Biochemist: The target is a putative pterin-4-alpha-carbinolamine dehydratase from Actinomycetota: MAWHEEGSALVQDYEFGDFAGAIRFVNEVARLAEAKGHHPDILIHGWNKVRLTLSTHTSGTVTDLDRGLAADIDDL

The starting antibody Fv, with heavy (HC) and light (LC) chains each numbered sequentially, is: VH: EVQLQQPGPVLVKPGASVRMSCKASGYTILSYNMNWVKQSHGKSLEWIGIIDPKIGAFKYNQKFKGKATLTVDTSSSTAYMELNSLTSEDSAVYYCTRINSRYYSGTGLDYWGQGTSVTVSS VL: DVVLTQTPLSLPVNIGDQASISCKSTKSVVFSEGINYLDWYLQKPGQSPQLLIYLASNRYSGVPDRFSGSGSGTDFTLKISRVEAEDLGVYYCFQRYYPSTFGSGTKLEIK

Predicted complex (target, then binder):
């Protein structure tokens, strides 16, 4: 599935087999975001679902930094 | 060479379940997501769902939620689909097909299995 | 659900004719930077589908240059400049911006 735009952000939704799988994924995303110096909003909900929201807070829009992070997350 | 190997035709009774395999070879399964596609009587193709073997995430077409279950065994490089509560409407050819996990560089569904024909008959 | 409607459903042609197939989407499949998440597939008789065009206009490796894709947003076209016998089969568009869906299919057949 492609990342999609909602307002001024890139959004992706994930579903896992259990809560532990969702947490493992979030930890991988967090590590990646720390290394890149750019962080997503991360929402764990419904036990096994994760929504990632990428935007550049200083511009309030989607930037190449957001697109780069999205691409790196797809490579996890 | 990349191959997705699927079993030959199966005949099953109404109400039963069937689990079919898709064995990947010639590439690293962790770099690609696995899709499953239904084709009834050589008609239109229907996307069933996708599973990411690396992170364990999945998505289903709403029509197949509760009907199909997608899993992957990474140690054997094999994806599986289980169909439950079979009816004659489930008689079809089922394909597995891969897609690159990369956001903007993906080339689409570039390799397909040969399909497994499922016939539901009393 | 995003519905992809293909026209025509059946397209009889002679060898050497130009062929044109339309795919219309109920929702836009273009990403804001012009990336259109629409692919084209050919299923030849008795075979699995094969990828022809990805992201609206990119020919997949080994696909002849007589195949071209165009369009953006909701309206997409596949063209074959000169039909050859090996082009027979059913053509499908496919969107992967939303939960993925295939088009209704267009059967290309020789008159």
């Amino acid at each position: 599935m492609a990342w999609h735009e909602e307002g001024s952000a890139l959004v992706q939704d994930y579903e896992f087999g259990d809560f532990a799988g969702a947490i493992r994924f979030v930890n991988e995303v967090a590590r990646l975001a720390e290394a890149k110096g750019h962080h997503p909003d991360i929402l764990i909900h419904g036990w096994n679902k994760v929504r990632l929201t990428l935007s550049t807070h200083t511009s309030g829009t989607v930037t190449d930094l957001d697109r780069g992070l999205a691409a790196d997350i797809d490579d996890l | 060479e990349v191959q997705l190997q699927q079993p030959g035709p199966v005949l099953v009774k109404p109400g039963a379940s069937v689990r079919m395999s898709c064995k990947a070879s010639g590439y690293t399964i962790l770099s690609y997501n696995m899709n499953w596609v239904k084709q009834s009587h050589g008609k239109s193709l229907e996307w069933i769902g996708i599973i990411d073997p690396k992170i364990g995430a999945f998505k289903y077409n709403q029509k197949f939620k509760g009907k199909a279950t997608l899993t992957v065994d990474t140690s054997s490089s094999t994806a599986y689909m289980e169909l439950n509560s079979l009816t004659s409407e489930d008689s079809a050819v089922y394909y597995c097909t891969r897609i690159n996990s990369r956001y903007y560089s993906g080339t689409g569904l570039d390799y397909w299995g040969q399909g497994t024909s499922v016939t539901v008959s009393s | 659900d995003v519905v992809l409607t293909q026209t025509p459903l059946s397209l009889p042609v002679n060898i050497g004719d130009q062929a044109s197939i339309s795919c219309k989407s109920t929702k836009s499949v273009v990403f804001s930077e012009g990336i259109n998440y629409l692919d084209w597939y050919l299923q030849k008789p008795g075979q699995s589908p094969q990828l022809l065009i990805y992201l609206a206009s990119n020919r997949y490796s080994g696909v002849p240059d007589r195949f071209s894709g165009s369009g953006s947003g909701t309206d997409f076209t596949l063209k074959i400049s000169r039909v050859e016998a090996e082009d027979l089969g059913v053509y499908y568009c496919f969107q992967r911006y939303y939960p993925s869906t295939f088009g209704s299919g267009t059967k290309l057949e020789i008159k």

Structural biologist: Every structure and binding outcome here is predicted from a modeled interface, not measured.

Biochemist: What happens with HC Y103I, HC Y104F and LC F31L?

Structural biologist: This candidate ranks higher and becomes the template for further mutations. HC Ile103 still touches target Ala2 and Asp74, but loses Trp3 and the hydrogen bond to Asp74. HC Phe104, lacking the hydroxyl, shifts from target Ala71 to Arg67, while LC Leu31 stays against target Glu5 and Leu10. These contacts don't readily explain the gain.

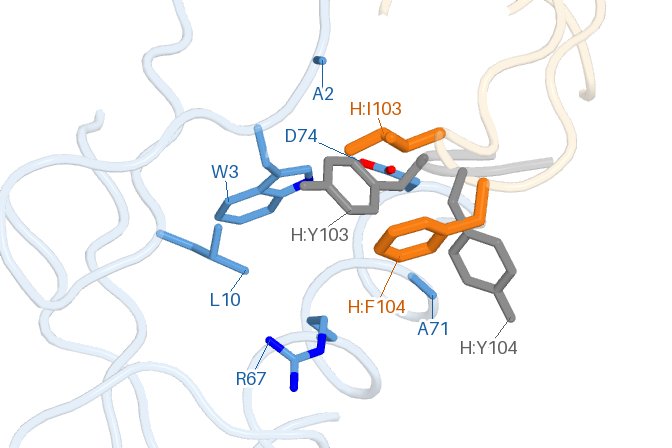
HC Y103I and Y104F (old side chains gray, new orange) with target Trp3, Arg67, Ala71 and Asp74 (blue). In every panel, a dashed line is a polar contact in that particular model; the description keeps to bonds found in a majority of the models.

Biochemist: And LC R96K with LC Y97R?

Structural biologist: Predicted binding is far weaker. LC Lys96 preserves the backbone hydrogen bond with target Ala2. LC Arg97 also settles against that alanine, abandoning the tyrosine's contact with target His4 and its bond to the Glu5 backbone, which may account for the drop.

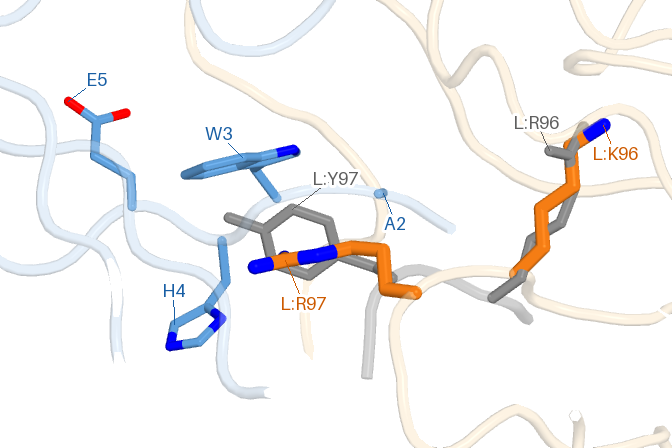
LC R96K and Y97R with target Ala2, His4 and Glu5.

Biochemist: How about HC I55V and HC G56Y?

Structural biologist: That ranks lower. The shorter HC Val55 reaches target Phe16 and Phe25 but no longer Tyr14 or Leu76, suggesting an underfilled hydrophobic patch. HC Tyr56 adds almost no contact, and HC Lys54 loses its bond to the target Asp75 backbone.

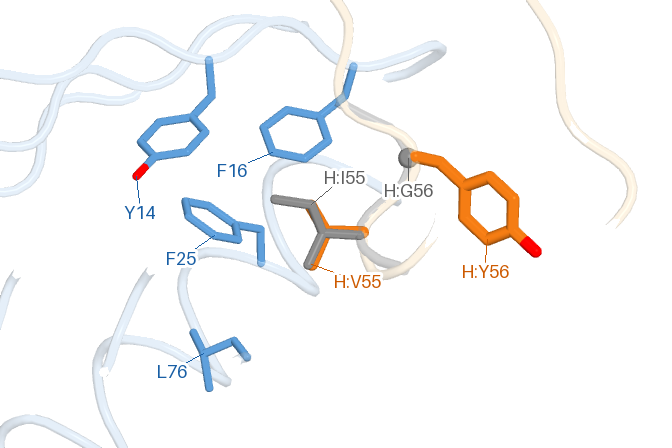
HC I55V and G56Y with target Tyr14, Phe16, Phe25 and Leu76.

Biochemist: What of HC S101V, HC R102Q and LC L31P?

Structural biologist: They are predicted to be damaging. HC Val101 lacks the hydroxyl that bonds to the target Asp74 backbone. Neutral HC Gln102 trades a salt bridge with target Asp75 for hydrogen bonds to Asp75 and Ala71, and LC Pro31 loses target Leu10.

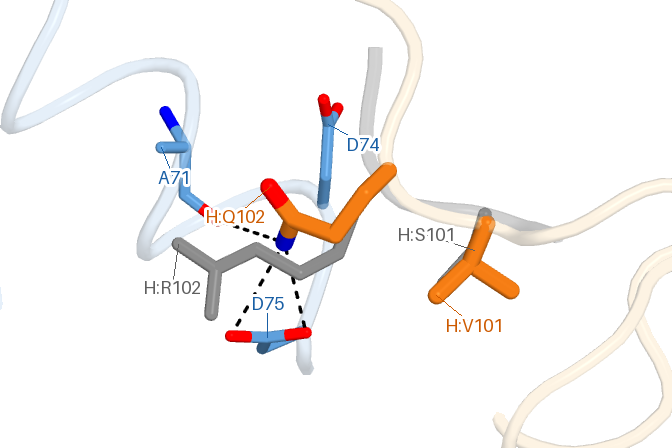
HC S101V and R102Q with target Ala71, Asp74 and Asp75.

Biochemist: And HC K54V, R102Y and I103F?

Structural biologist: This candidate is predicted to bind far worse. Target Asp75 loses both its hydrogen bond from HC Lys54 and its salt bridge with HC Arg102. Removing two positive charges beside an acidic patch probably outweighs HC Phe103 recovering contact with target Trp3 and the bond to Asp74.

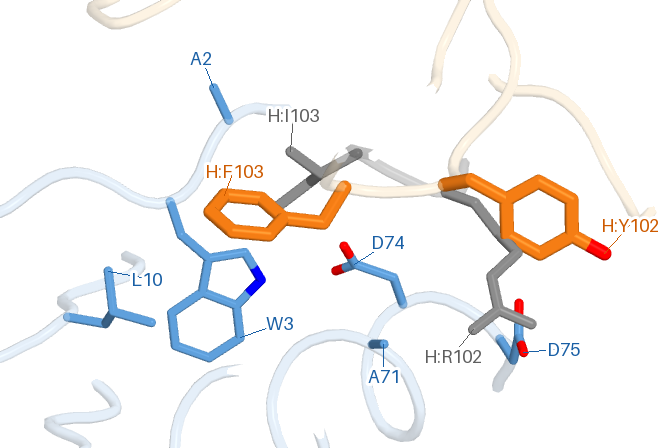
HC R102Y and I103F with target Trp3, Asp74 and Asp75.

Biochemist: What about HC R102K with LC L31V?

Structural biologist: It ranks far lower. HC Lys102 retains the salt bridge to target Asp75, with less packing. LC Val31 largely withdraws from target Glu5 and Leu10, while LC Arg96 and Tyr97 lose their bonds to the target backbone. Valine may be too short to keep this region seated.

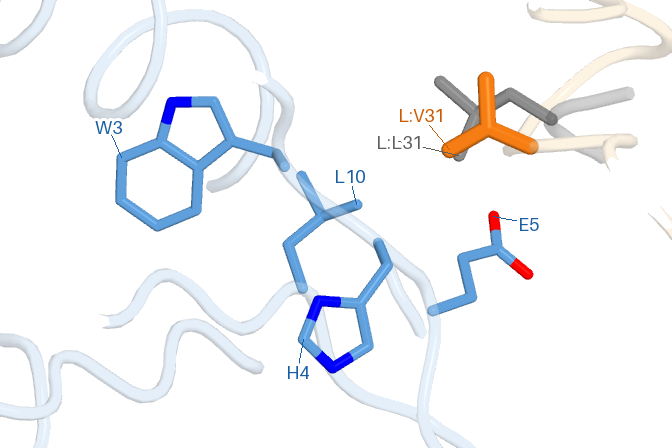
LC L31V with target Trp3, His4, Glu5 and Leu10.

Biochemist: How do HC I55L, A57M and K59D fare?

Structural biologist: Far worse by the score. No reliable pose emerges, so the new contacts are unknown. Methionine might crowd target Tyr14 and Phe16, where HC Ala57 sits, and aspartate cannot donate HC Lys59's hydrogen bond to the target Asp13 backbone.

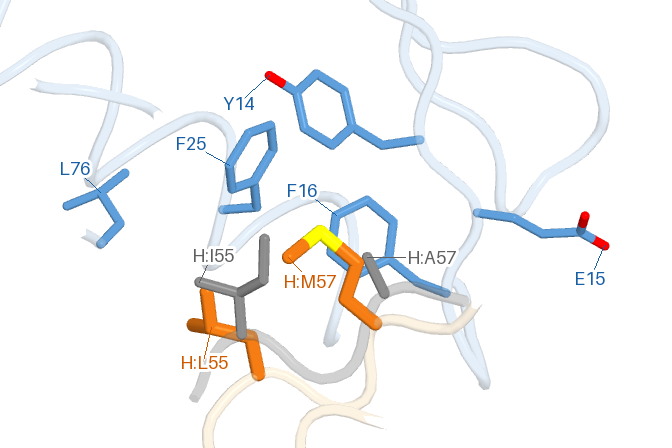
HC I55L and A57M with target Tyr14, Phe16 and Phe25.

Biochemist: And HC F58I with LC Y37R?

Structural biologist: Predicted binding is much weaker. HC Ile58 keeps its backbone bond with target Glu15 but loses the ring's packing across Glu15, Phe16 and Gly17. LC Arg37 only grazes target Ala2, where tyrosine rests. Losing either aromatic surface could be responsible.

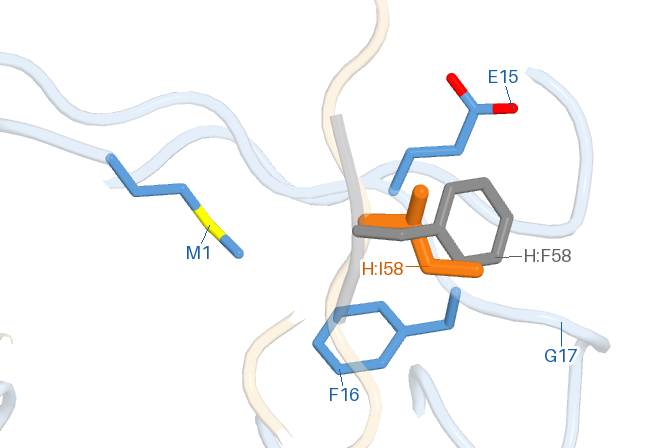
HC F58I with target Glu15, Phe16 and Gly17.

Biochemist: What about HC R102K with HC L109M?

Structural biologist: This pair is predicted to be advantageous and joins the template. HC Lys102 keeps the salt bridge to target Asp75, while HC Met109 makes no steady contact. HC Ile103 shifts from target Ala2 to Ala71, and HC Ser101 loses its hydrogen bond. The gain has no clear source, but it suggests LC Val31 is the liability in the earlier lysine candidate.

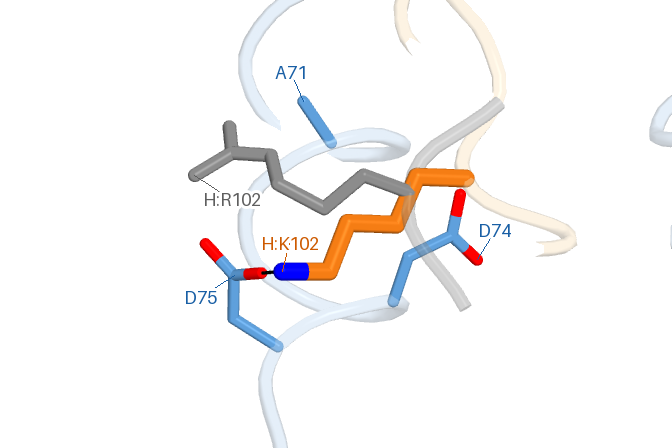
HC R102K with target Ala71, Asp74 and Asp75.

Biochemist: And HC I103Y, HC F104Y and LC L31F, restoring those starting residues?

Structural biologist: That is inferior by the score. HC Tyr103 adds target Arg67 and LC Phe31 adds target Trp3, but HC Tyr104 gives up nearly all contact with target Arg67 and Ala71. Its hydroxyl may suit this helical surface poorly.

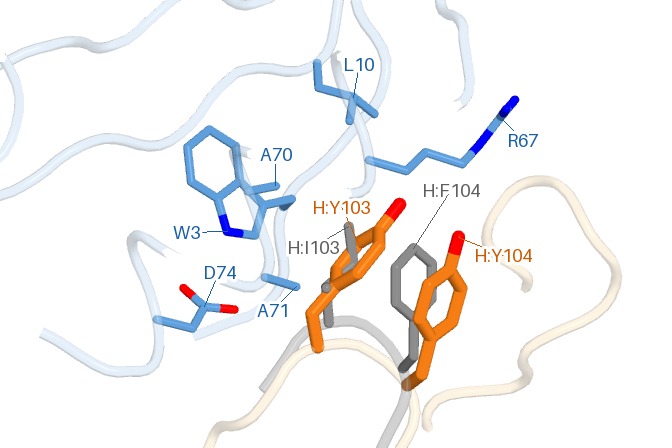
HC I103Y and F104Y with target Trp3, Arg67 and Ala71.

Biochemist: How about HC A57V and HC K102V?

Structural biologist: The candidate ranks far lower, and its placement is too uncertain to read contacts. HC Val102 cannot form a salt bridge with target Asp75, and branched HC Val57 may be too bulky beside target Tyr14 and Phe16.

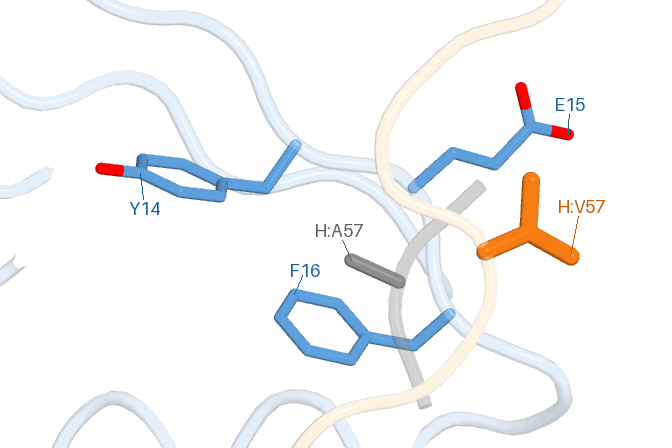
HC A57V with target Tyr14, Glu15 and Phe16.

Biochemist: What do HC G106P, LC A56G and LC P99L do?

Structural biologist: Predicted binding is stronger, so all three enter the template. LC Leu99 touches target Met1, as proline does, and the other two positions lack steady target contacts before or after. HC Lys59 even loses a bond to target Gln12. Altered loop flexibility could contribute, but the contacts leave the gain unexplained.

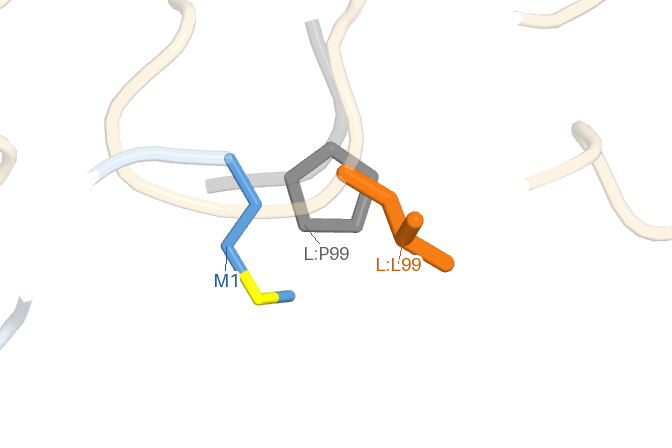
LC P99L with target Met1.

Biochemist: And HC F58V, HC I103Y and LC S32E?

Structural biologist: This candidate is predicted to bind worse. HC Val58 loses target Phe16 and Gly17. LC Glu32 bonds to target Glu5 through its backbone but brings two negative charges together. Those costs apparently exceed the gains: HC Tyr103 reaching target Arg67, and HC Lys65 forming a salt bridge with target Glu15.

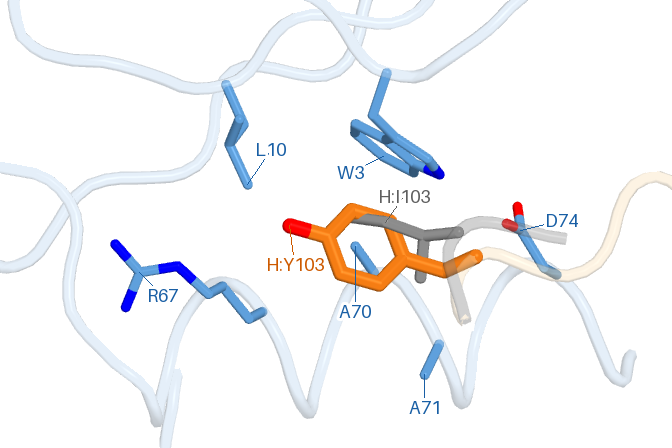
HC I103Y with target Trp3, Arg67 and Asp74.

Biochemist: What about HC F58Y, LC Y37G and LC Y98W?

Structural biologist: They are predicted to be severely damaging. HC Tyr58 adds a bond to the target Phe16 backbone, and LC Trp98 lies against target His4 and Glu6. However, LC Gly37 loses target Ala2 and LC Leu99 loses target Met1, suggesting that holding the target's N-terminus matters more.

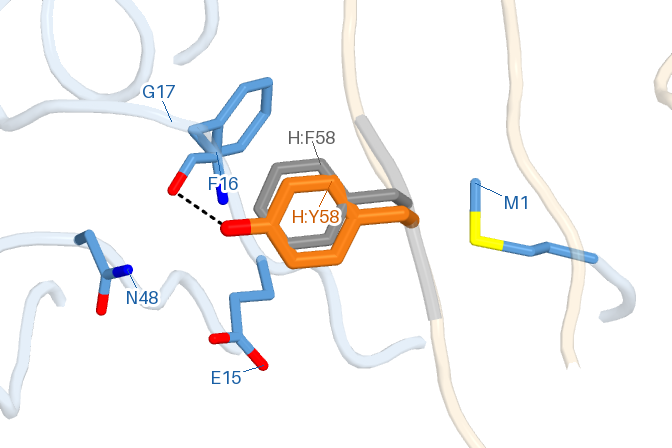
HC F58Y with target Glu15, Phe16 and Gly17.

Biochemist: And HC I55L, HC I103Y and LC Y98S?

Structural biologist: That ranks lower. HC Leu55 exchanges target Phe16 for Leu76, and HC Tyr103 adds target Leu10 and Arg67. LC Ser98 loses an already faint contact, while LC Arg96 and Tyr97 lose their backbone bonds with target Ala2 and LC Leu99 leaves target Met1. Loosening that loop plausibly outweighs the added packing.

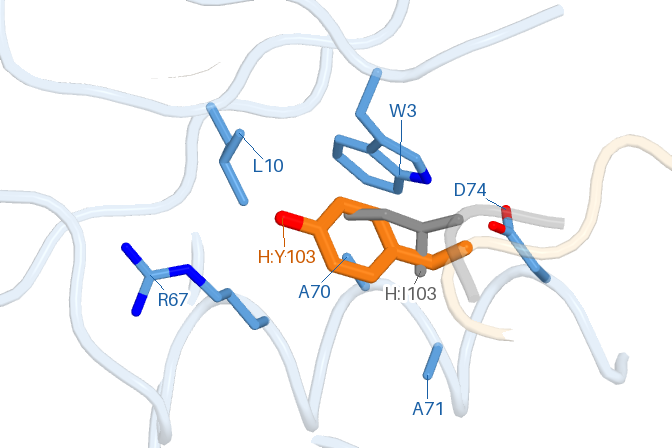
HC I103Y with target Trp3, Leu10 and Arg67.

Biochemist: Which design ranks highest overall?

Structural biologist: The template carrying HC R102K, Y103I, Y104F, G106P and L109M, with LC F31L, A56G and P99L. It is predicted to bind far better than the start, with a confidently modeled interface: VH: EVQLQQPGPVLVKPGASVRMSCKASGYTILSYNMNWVKQSHGKSLEWIGIIDPKIGAFKYNQKFKGKATLTVDTSSSTAYMELNSLTSEDSAVYYCTRINSKIFSPTGMDYWGQGTSVTVSS VL: DVVLTQTPLSLPVNIGDQASISCKSTKSVVLSEGINYLDWYLQKPGQSPQLLIYLGSNRYSGVPDRFSGSGSGTDFTLKISRVEAEDLGVYYCFQRYYLSTFGSGTKLEIK

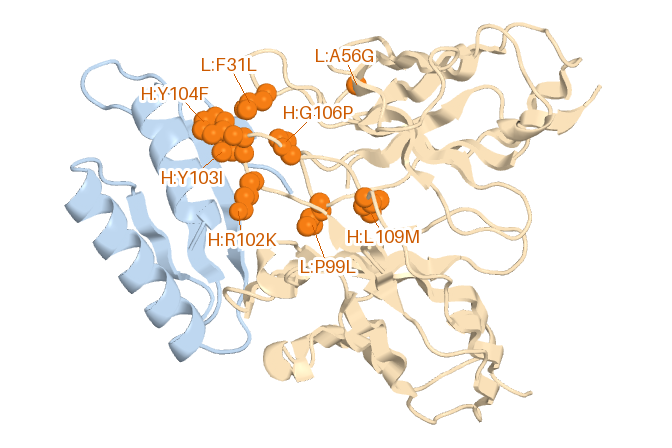
The final complex, with the target pale blue, the binder pale orange and mutated side chains as orange spheres.

Biochemist: So what does this target want from a binder?

Structural biologist: Since the mutations come in groups, individual preferences are inferences, but the predictions favor three anchors. Around target Tyr14, Phe16 and Phe25, they favor hydrophobic HC Ile55, small HC Ala57 and aromatic HC Phe58, flanked by HC Lys54 and Lys59 bonding to the target backbone.

Along the target helix, they favor a positive charge at HC 102 for target Asp75, with nonpolar HC Ile103 and Phe104 around target Ala71.

At the target's N-terminus, they favor LC Leu31, neutral polar LC Ser32, aromatic LC Tyr37 and Tyr97, and intact backbone bonds to target Ala2.

They disfavor bulk at HC 57, small aliphatic residues at HC 58, a neutral HC 102, an acid beside target Glu5, and extra contacts gained at the expense of the N-terminal grip.